# Nanobody replacements against a plasmid stabilization protein

The target is a plasmid stabilization protein from an unclassified Algoriphagus.

Target sequence: MKVIWSKKAISDYHSIIDYLIMNWSESSAEKFIDQVLVKIHLIKTHPEAFEKTNFKKVSKMVITKQITLFFRVSKSRVYLFRFWNNYQNPEKLSL

Starting nanobody, numbered sequentially along the chain: EVQLVESGGGLVQAGGSLRLSCVASGIDISNAMLAWYRQPPGNERDWVATIIDDSTYYADSVKGRFTVSRDNAKNTLYLQMNSLEPEDTATYYCWDPRRFIWGQGTLVTVSS

A model of the two together, with the target as the first chain:
Amino acid sequence: MKVIWSKKAISDYHSIIDYLIMNWSESSAEKFIDQVLVKIHLIKTHPEAFEKTNFKKVSKMVITKQITLFFRVSKSRVYLFRFWNNYQNPEKLSL
Amino acid sequence: EVQLVESGGGLVQAGGSLRLSCVASGIDISNAMLAWYRQPPGNERDWVATIIDDSTYYADSVKGRFTVSRDNAKNTLYLQMNSLEPEDTATYYCWDPRRFIWGQGTLVTVSS
Repeated sequence: MKVIWSKKAISDYHSIIDYLIMNWSESSAEKFIDQVLVKIHLIKTHPEAFEKTNFKKVSKMVITKQITLFFRVSKSRVYLFRFWNNYQNPEKLSL
Repeated sequence: EVQLVESGGGLVQAGGSLRLSCVASGIDISNAMLAWYRQPPGNERDWVATIIDDSTYYADSVKGRFTVSRDNAKNTLYLQMNSLEPEDTATYYCWDPRRFIWGQGTLVTVSS
């Protein structure tokens, strides 16, 4: 199953990594990267097991306490839309 | 063992161009997610560009000036840097986020 990253998802991913390196540690960034890999694997193996959202055909999964991944599975592909900071104003979320 | 080795850095005047190379070993880059980061003097590393399969992604600060590409036959990632500005002065790193492996970096200095 192929994983496709949106432009926003790539930007979010790298922004989170930069934040963790700057404000915490490289170890914290490594943990985040590992969690993303684990969670993407779970999506590939159990594509229908995840909470749906108000956005049509978009599912979500908690990556860390602070970060939620928004995604869709369609035609044997996983589309990653956003890595969202849960403490931000949810009205600013766009998919 | 995965290794990433950057080269192509140097001194260049503002408005100039450089091409950086990242030679990979122990990994086939044709399917890898690879990124360029940079660390300006006295600052933290910043994301520059990412390539995944056929898709490329850029930080806003370099969009339109930098181009990431790969040559699968040479197992090499490139960063073409055009219209360089003094603010682009940094050590540039090739990054494999899946394996958390950095290269040793190559220094780019842009003089005004």

All structures and binding changes here are computed predictions, and none has been confirmed by measurement.

## T50→I and Y57→D

Problem: With T50→I and Y57→D in CDR2, is the binder predicted to become less sticky than the starting baseline?

Solution: Yes, far less sticky. Binder T50 hydrogen-bonds to target H14, while binder Y57 bonds to the backbone of target W5 and rests against K7 and I10. The variant has no reliable pose. Isoleucine cannot make the threonine's bond and aspartate offers little packing surface, so either could be responsible.

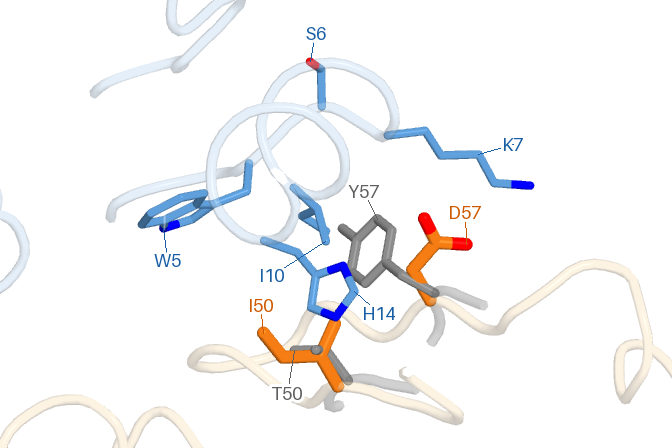
T50→I and Y57→D near target W5, K7, I10 and H14, with old side chains gray, new ones orange and target residues blue. Throughout, dashed lines are the polar contacts of just the one model drawn; only those that persist from model to model count as bonds in the text.

## T50→H and I52→R

Problem: Would T50→H and I52→R give a firmer predicted hold on the target?

Solution: No, a much weaker one, with no trustworthy placement. In the baseline, binder T50 lies against target I10 and binder I52 against target W5. Larger, polar side chains may fit this hydrophobic patch poorly.

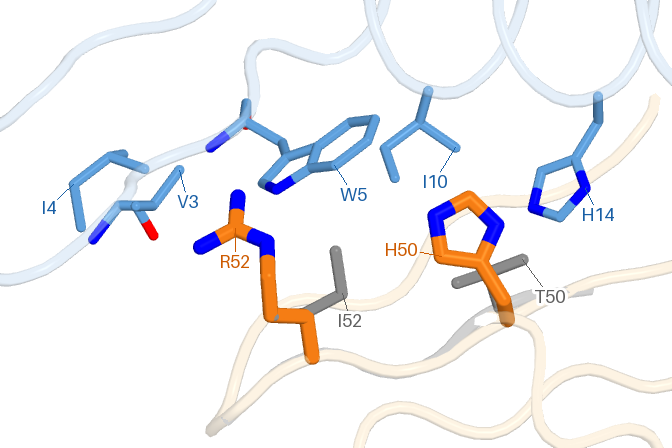
T50→H and I52→R, overlaid on the baseline pose near target W5, I10 and H14.

## T50→G and I52→V

Problem: Should I worry that T50→G and I52→V might wreck binding?

Solution: Yes, binding is predicted to worsen greatly, and the pose becomes uncertain. Glycine removes the side chain that meets target I10 and H14, while valine only shortens the one beside target W5. Glycine is the more drastic change, though this pair cannot separate their effects.

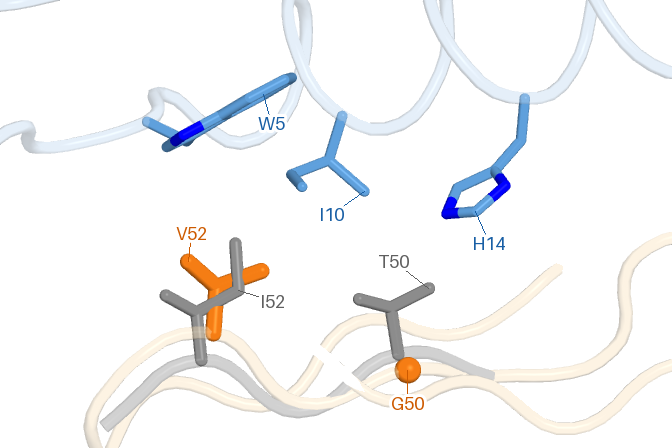
T50→G and I52→V, overlaid on the baseline pose near target W5, I10 and H14.

## R98→Y and F100→E

Problem: Should the CDR3 variant with R98→Y and F100→E bind worse than the baseline?

Solution: Yes, it is predicted to bind far worse and finds no dependable pose. Binder R98 leans on target L37, and binder F100 covers target E26, A29, E30 and I33. Glutamate would replace that ring with a negative charge beside two acidic residues, a plausible cause, although tyrosine may contribute.

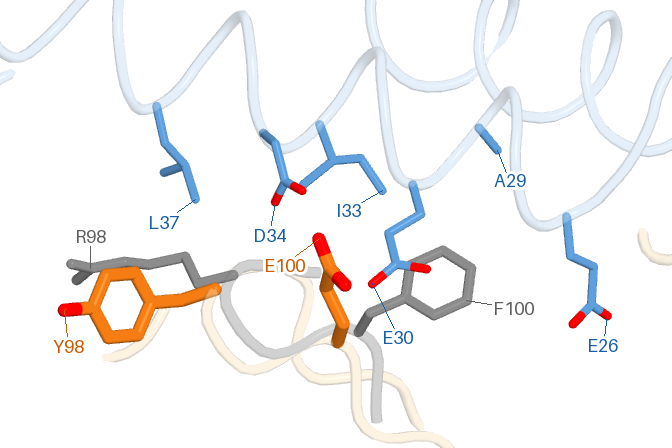
R98→Y and F100→E, overlaid on the baseline pose near target E26, E30, I33 and L37.

## P97→F

Problem: Does P97→F in CDR3 make the binder less sticky in the prediction?

Solution: Yes, much less. Binder P97 only grazes target Y13 and I33, yet replacing it leaves no convincing complex. Proline may help shape the loop, or the larger ring may not fit with the rest of this binder unchanged.

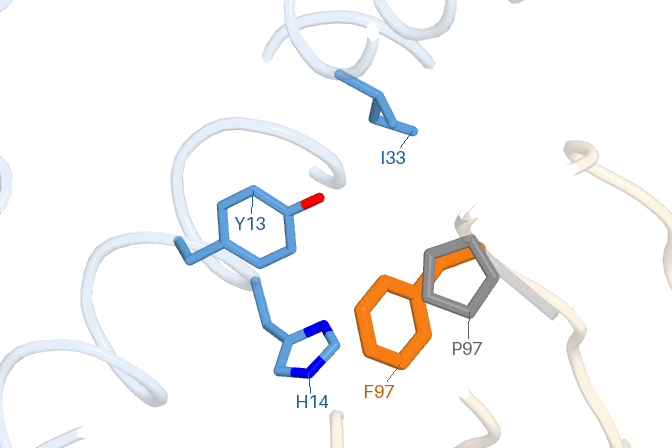
P97→F near target Y13, H14 and I33.

## M33→R and F100→Y

Problem: With M33→R in CDR1 and F100→Y in CDR3, would the modelled binder hold on more firmly?

Solution: No, far less firmly, and its position is unresolved. Arginine brings charge to where binder M33 meets the ring of target Y13. Tyrosine adds a hydroxyl to the ring lying over target A29 and I33. Either added polar group might be unwelcome.

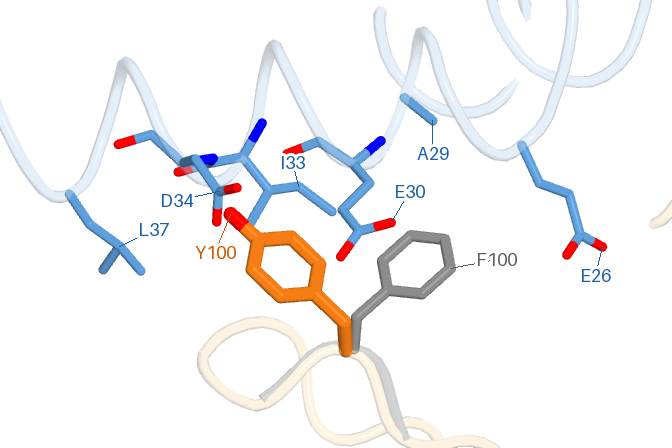
F100→Y, overlaid on the baseline pose near target E26, A29, E30 and I33.

## I52→F and D53→W

Problem: Are I52→F and D53→W in CDR2 cause for concern?

Solution: Yes, predicted binding falls sharply, with no credible pose. Binder I52 already contacts target W5, and binder D53 just brushes target K2. Two adjacent aromatic side chains may crowd this stretch of the target.

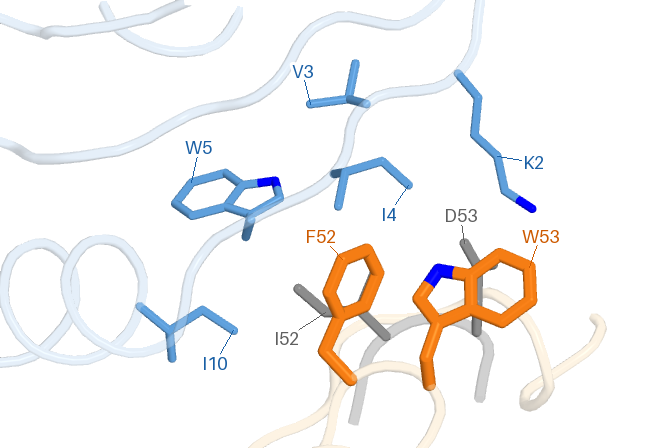
I52→F and D53→W near target K2, V3, W5 and I10.

## Y57→V and P97→F

Problem: In choosing what to keep, should we expect Y57→V with P97→F to bind worse than the baseline?

Solution: No, the prediction is about the same, and the baseline stays. The binder shifts: V57 still meets target K7 and I10 but lacks the bond to the W5 backbone, and F97 reaches target H14. Binder D53 gains contacts with target V3 and W5, and binder D54 with target K2. Binder Y37 loses target H14, and binder E44 loses target M22. Since P97→F alone fares badly, the smaller residue at 57 apparently compensates, perhaps by allowing the shift.

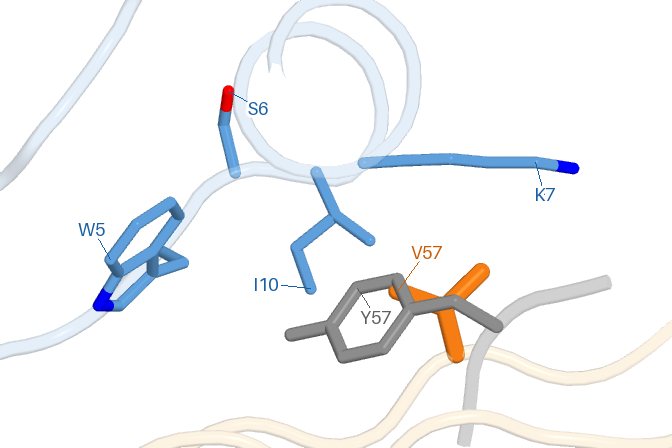
Y57→V near target W5, K7 and I10.

## D53→S and P97→F

Problem: With D53→S and P97→F, is the binder predicted to be less sticky?

Solution: Yes, far less, and no pose is well supported. Both original residues touch the target only lightly, binder D53 at K2 and binder P97 at Y13 and I33. The result resembles P97→F alone, so it says little about serine except that it offers no rescue.

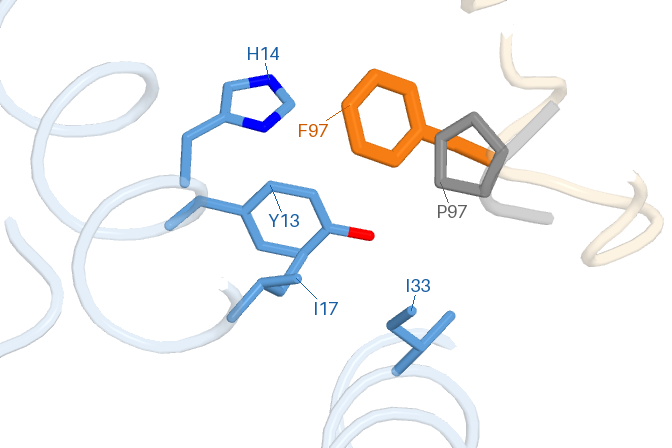
P97→F, overlaid on the baseline pose near target Y13, H14, I17 and I33.

## I52→V and Y57→A

Problem: Would I52→V and Y57→A tighten the predicted grip?

Solution: Yes, greatly, and this design becomes the baseline. Binder V52 keeps target W5 and adds I10, while binder A57 touches only target I10. The tyrosine's bond to the target W5 backbone passes to binder S55. The backbone of binder T56 now bonds to target K7, and binder T50 presses against target H14. These gains come as binder W47 loses its packing with target I10 and its bond to H14, and binder E44 leaves target M22. Smaller side chains probably let CDR2 settle closer, though neither replacement earns the credit alone.

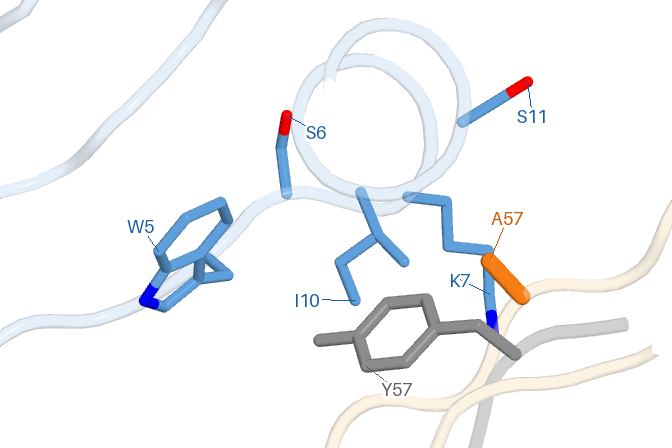
Y57→A near target W5, K7, I10 and S11.

## D53→K

Problem: Should I worry about D53→K on this baseline?

Solution: Yes, binding is predicted to be far worse. Binder D53 skims target K2 and V3, whereas lysine lies directly against target K2. That brings two positive side chains together, so repulsion is a likely explanation.

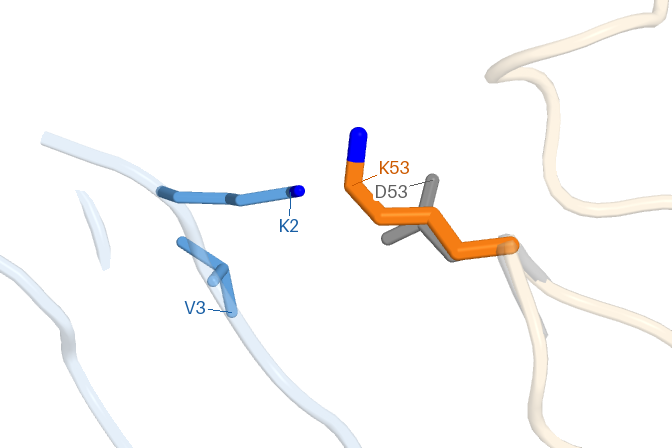
D53→K near target K2 and V3.

## F100→E

Problem: Should F100→E by itself bind worse than the baseline?

Solution: Yes, far worse in the prediction, with no reliable placement. Binder F100 here rests on target E30 and I33. Glutamate probably both sacrifices hydrophobic contact with I33 and repels E30, which supports the suspicion raised when it accompanied R98→Y.

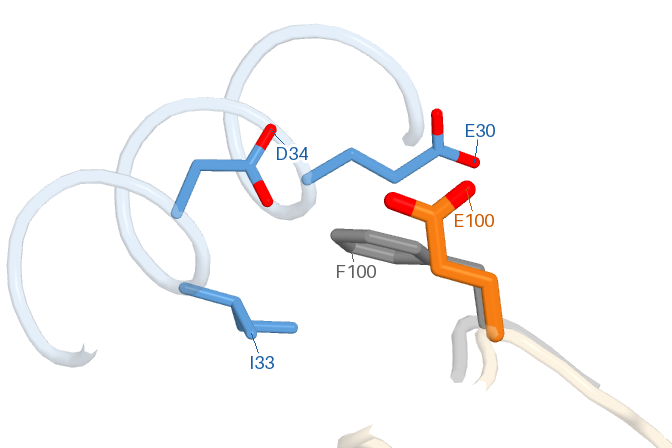
F100→E, overlaid on the baseline pose near target E30, I33 and D34.

## T50→P and R98→Q

Problem: Do T50→P and R98→Q reduce predicted stickiness?

Solution: Yes, by a lot. Binder P50 still contacts target I10 and H14 but cannot hydrogen-bond to H14, and binder Q98 keeps target L37. Binder T56 also loses a bond to target K7. New contacts, from binder W47 to target S15 and binder W95 to target H14, apparently do not make up for the lost bonds.

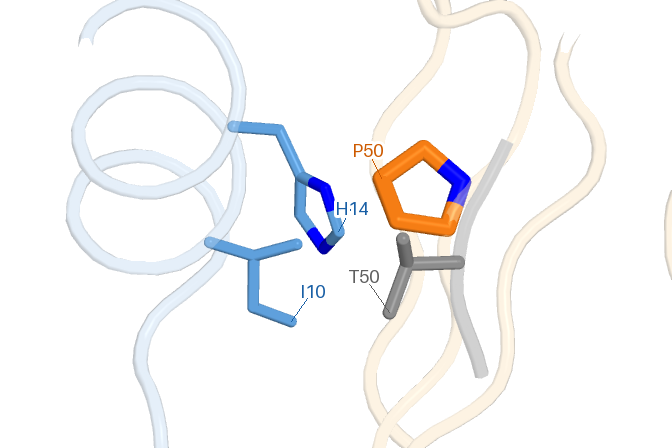
T50→P near target I10 and H14.

## T50→S and F100→S

Problem: Would the binder be expected to hold more firmly with T50→S and F100→S?

Solution: No, much less firmly, and it has no settled pose. Serine at 50 keeps a hydroxyl but drops a methyl group beside target I10 and H14. At 100 it removes the whole ring covering target E30 and I33. Lost packing at either site could explain the result.

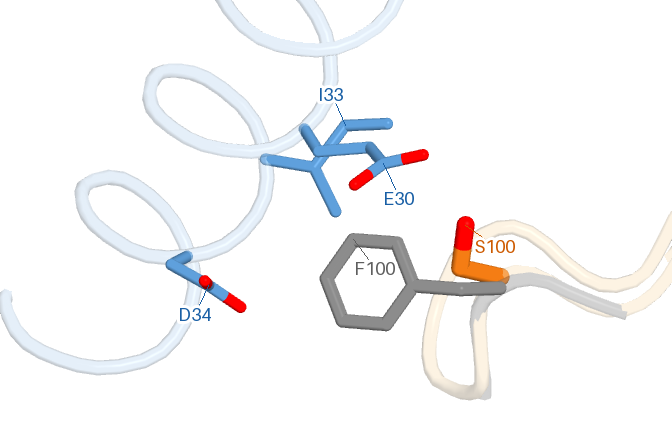
F100→S, overlaid on the baseline pose near target E30, I33 and D34.

## D53→G and R98→K

Problem: Should I fear that D53→G and R98→K will spoil binding?

Solution: No, they are predicted to enhance it, and both enter the baseline. Binder G53 has no lasting target contact, and binder K98 touches target L37 more lightly than arginine does. Meanwhile, binder W47 regains its hydrogen bond to target H14. Glycine may let CDR2 relax, but the contacts at the replaced positions do not explain the gain.

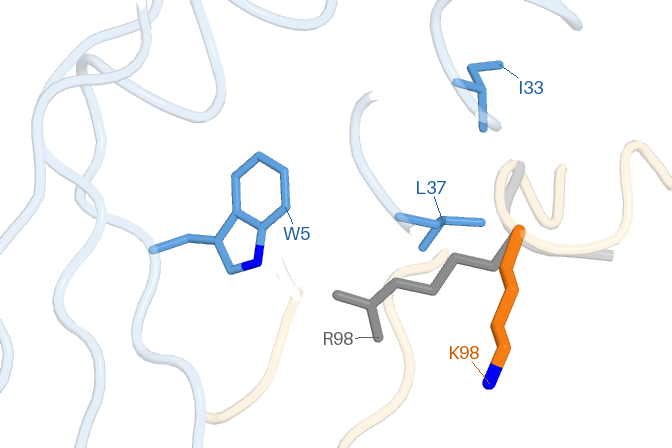
R98→K near target W5, I33 and L37.

## V52→G

Problem: Should we expect V52→G to bind worse than the baseline?

Solution: Yes, predicted binding is far worse. Binder V52 fits against target W5 and I10, and glycine keeps neither contact. The pose moves, and binder W47 loses its bond to target H14. A compact hydrophobic side chain here seems to help seat the whole binder.

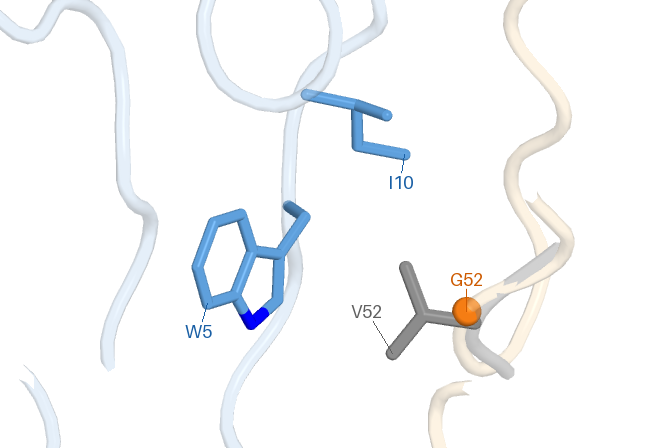
V52→G near target W5 and I10.

## F100→W

Problem: With F100→W, does the modelled binder become less sticky?

Solution: No, it is predicted to become stickier, and tryptophan joins the baseline. Binder F100 contacts target E26, E30 and I33, and W100 keeps these while adding I21 and A29. The broader ring probably covers more hydrophobic surface without bringing a charge near the glutamates.

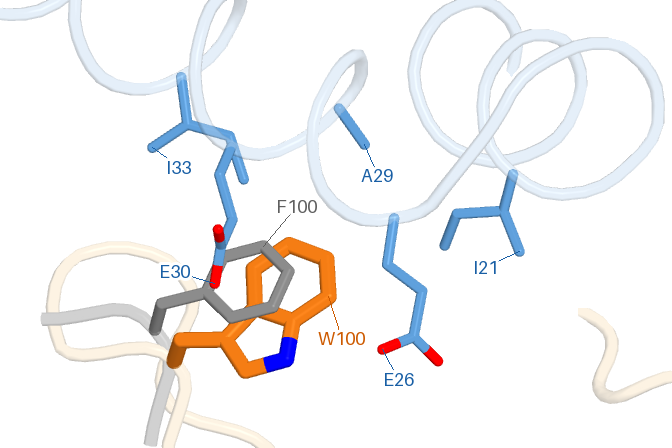
F100→W near target I21, E26, A29, E30 and I33.

## S55→E and A57→V

Problem: Would S55→E and A57→V in CDR2 give a firmer predicted hold?

Solution: No, a far weaker one. Binder E55 forms a salt bridge with target K7 but gives up serine's bond to the target W5 backbone. Binder V57 adds target S11 to alanine's contacts with K7 and I10. Elsewhere, binder Y37 loses target D18, and binder W47 loses its bond to target H14. The new contacts apparently do not repay these losses. Valine at 57 is tolerated in an earlier design, so it cannot simply be blamed.

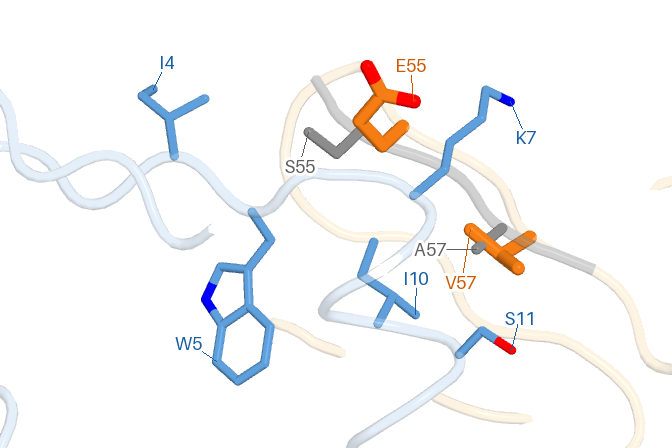
S55→E and A57→V near target W5, K7, I10 and S11.

## The resulting design

The best design overall carries I52→V, D53→G, Y57→A, R98→K and F100→W. It is predicted to bind far better than the starting nanobody, with a confidently modelled interface.

Final sequence: EVQLVESGGGLVQAGGSLRLSCVASGIDISNAMLAWYRQPPGNERDWVATIVGDSTAYADSVKGRFTVSRDNAKNTLYLQMNSLEPEDTATYYCWDPKRWIWGQGTLVTVSS

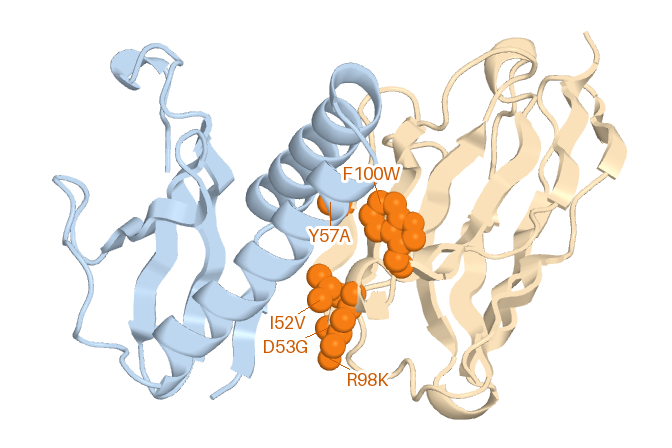
The final complex, with the target pale blue, the binder pale orange and side chains that differ from the start as orange spheres.

## What this target wants from a binder

Around target W5, K7 and I10, the predictions favor a compact CDR2: valine at binder 52 and alanine at 57, with S55 bonding to the target W5 backbone and T56 to target K7. Glycine at 53 works alongside lysine at 98, which rests on target L37.

At target H14, they favor hydrogen bonds from binder T50 and the framework residues Y37 and W47, both of which also reach target D18. Every design that replaces T50 scores far worse, although each carries a second replacement.

Over target I21, A29 and I33, they favor a broad aromatic side chain at binder 100, with tryptophan the best tried. Binder W95 adds hydrophobic contact with target I17 and I33, and binder M33 with target W5 and Y13.

The predictions argue against lysine at binder 53 beside target K2, glutamate at 100 beside target E30, glycine at 52, and phenylalanine at 97 without a compensating change. They also suggest that a new salt bridge is a poor trade when existing hydrogen bonds are lost with it.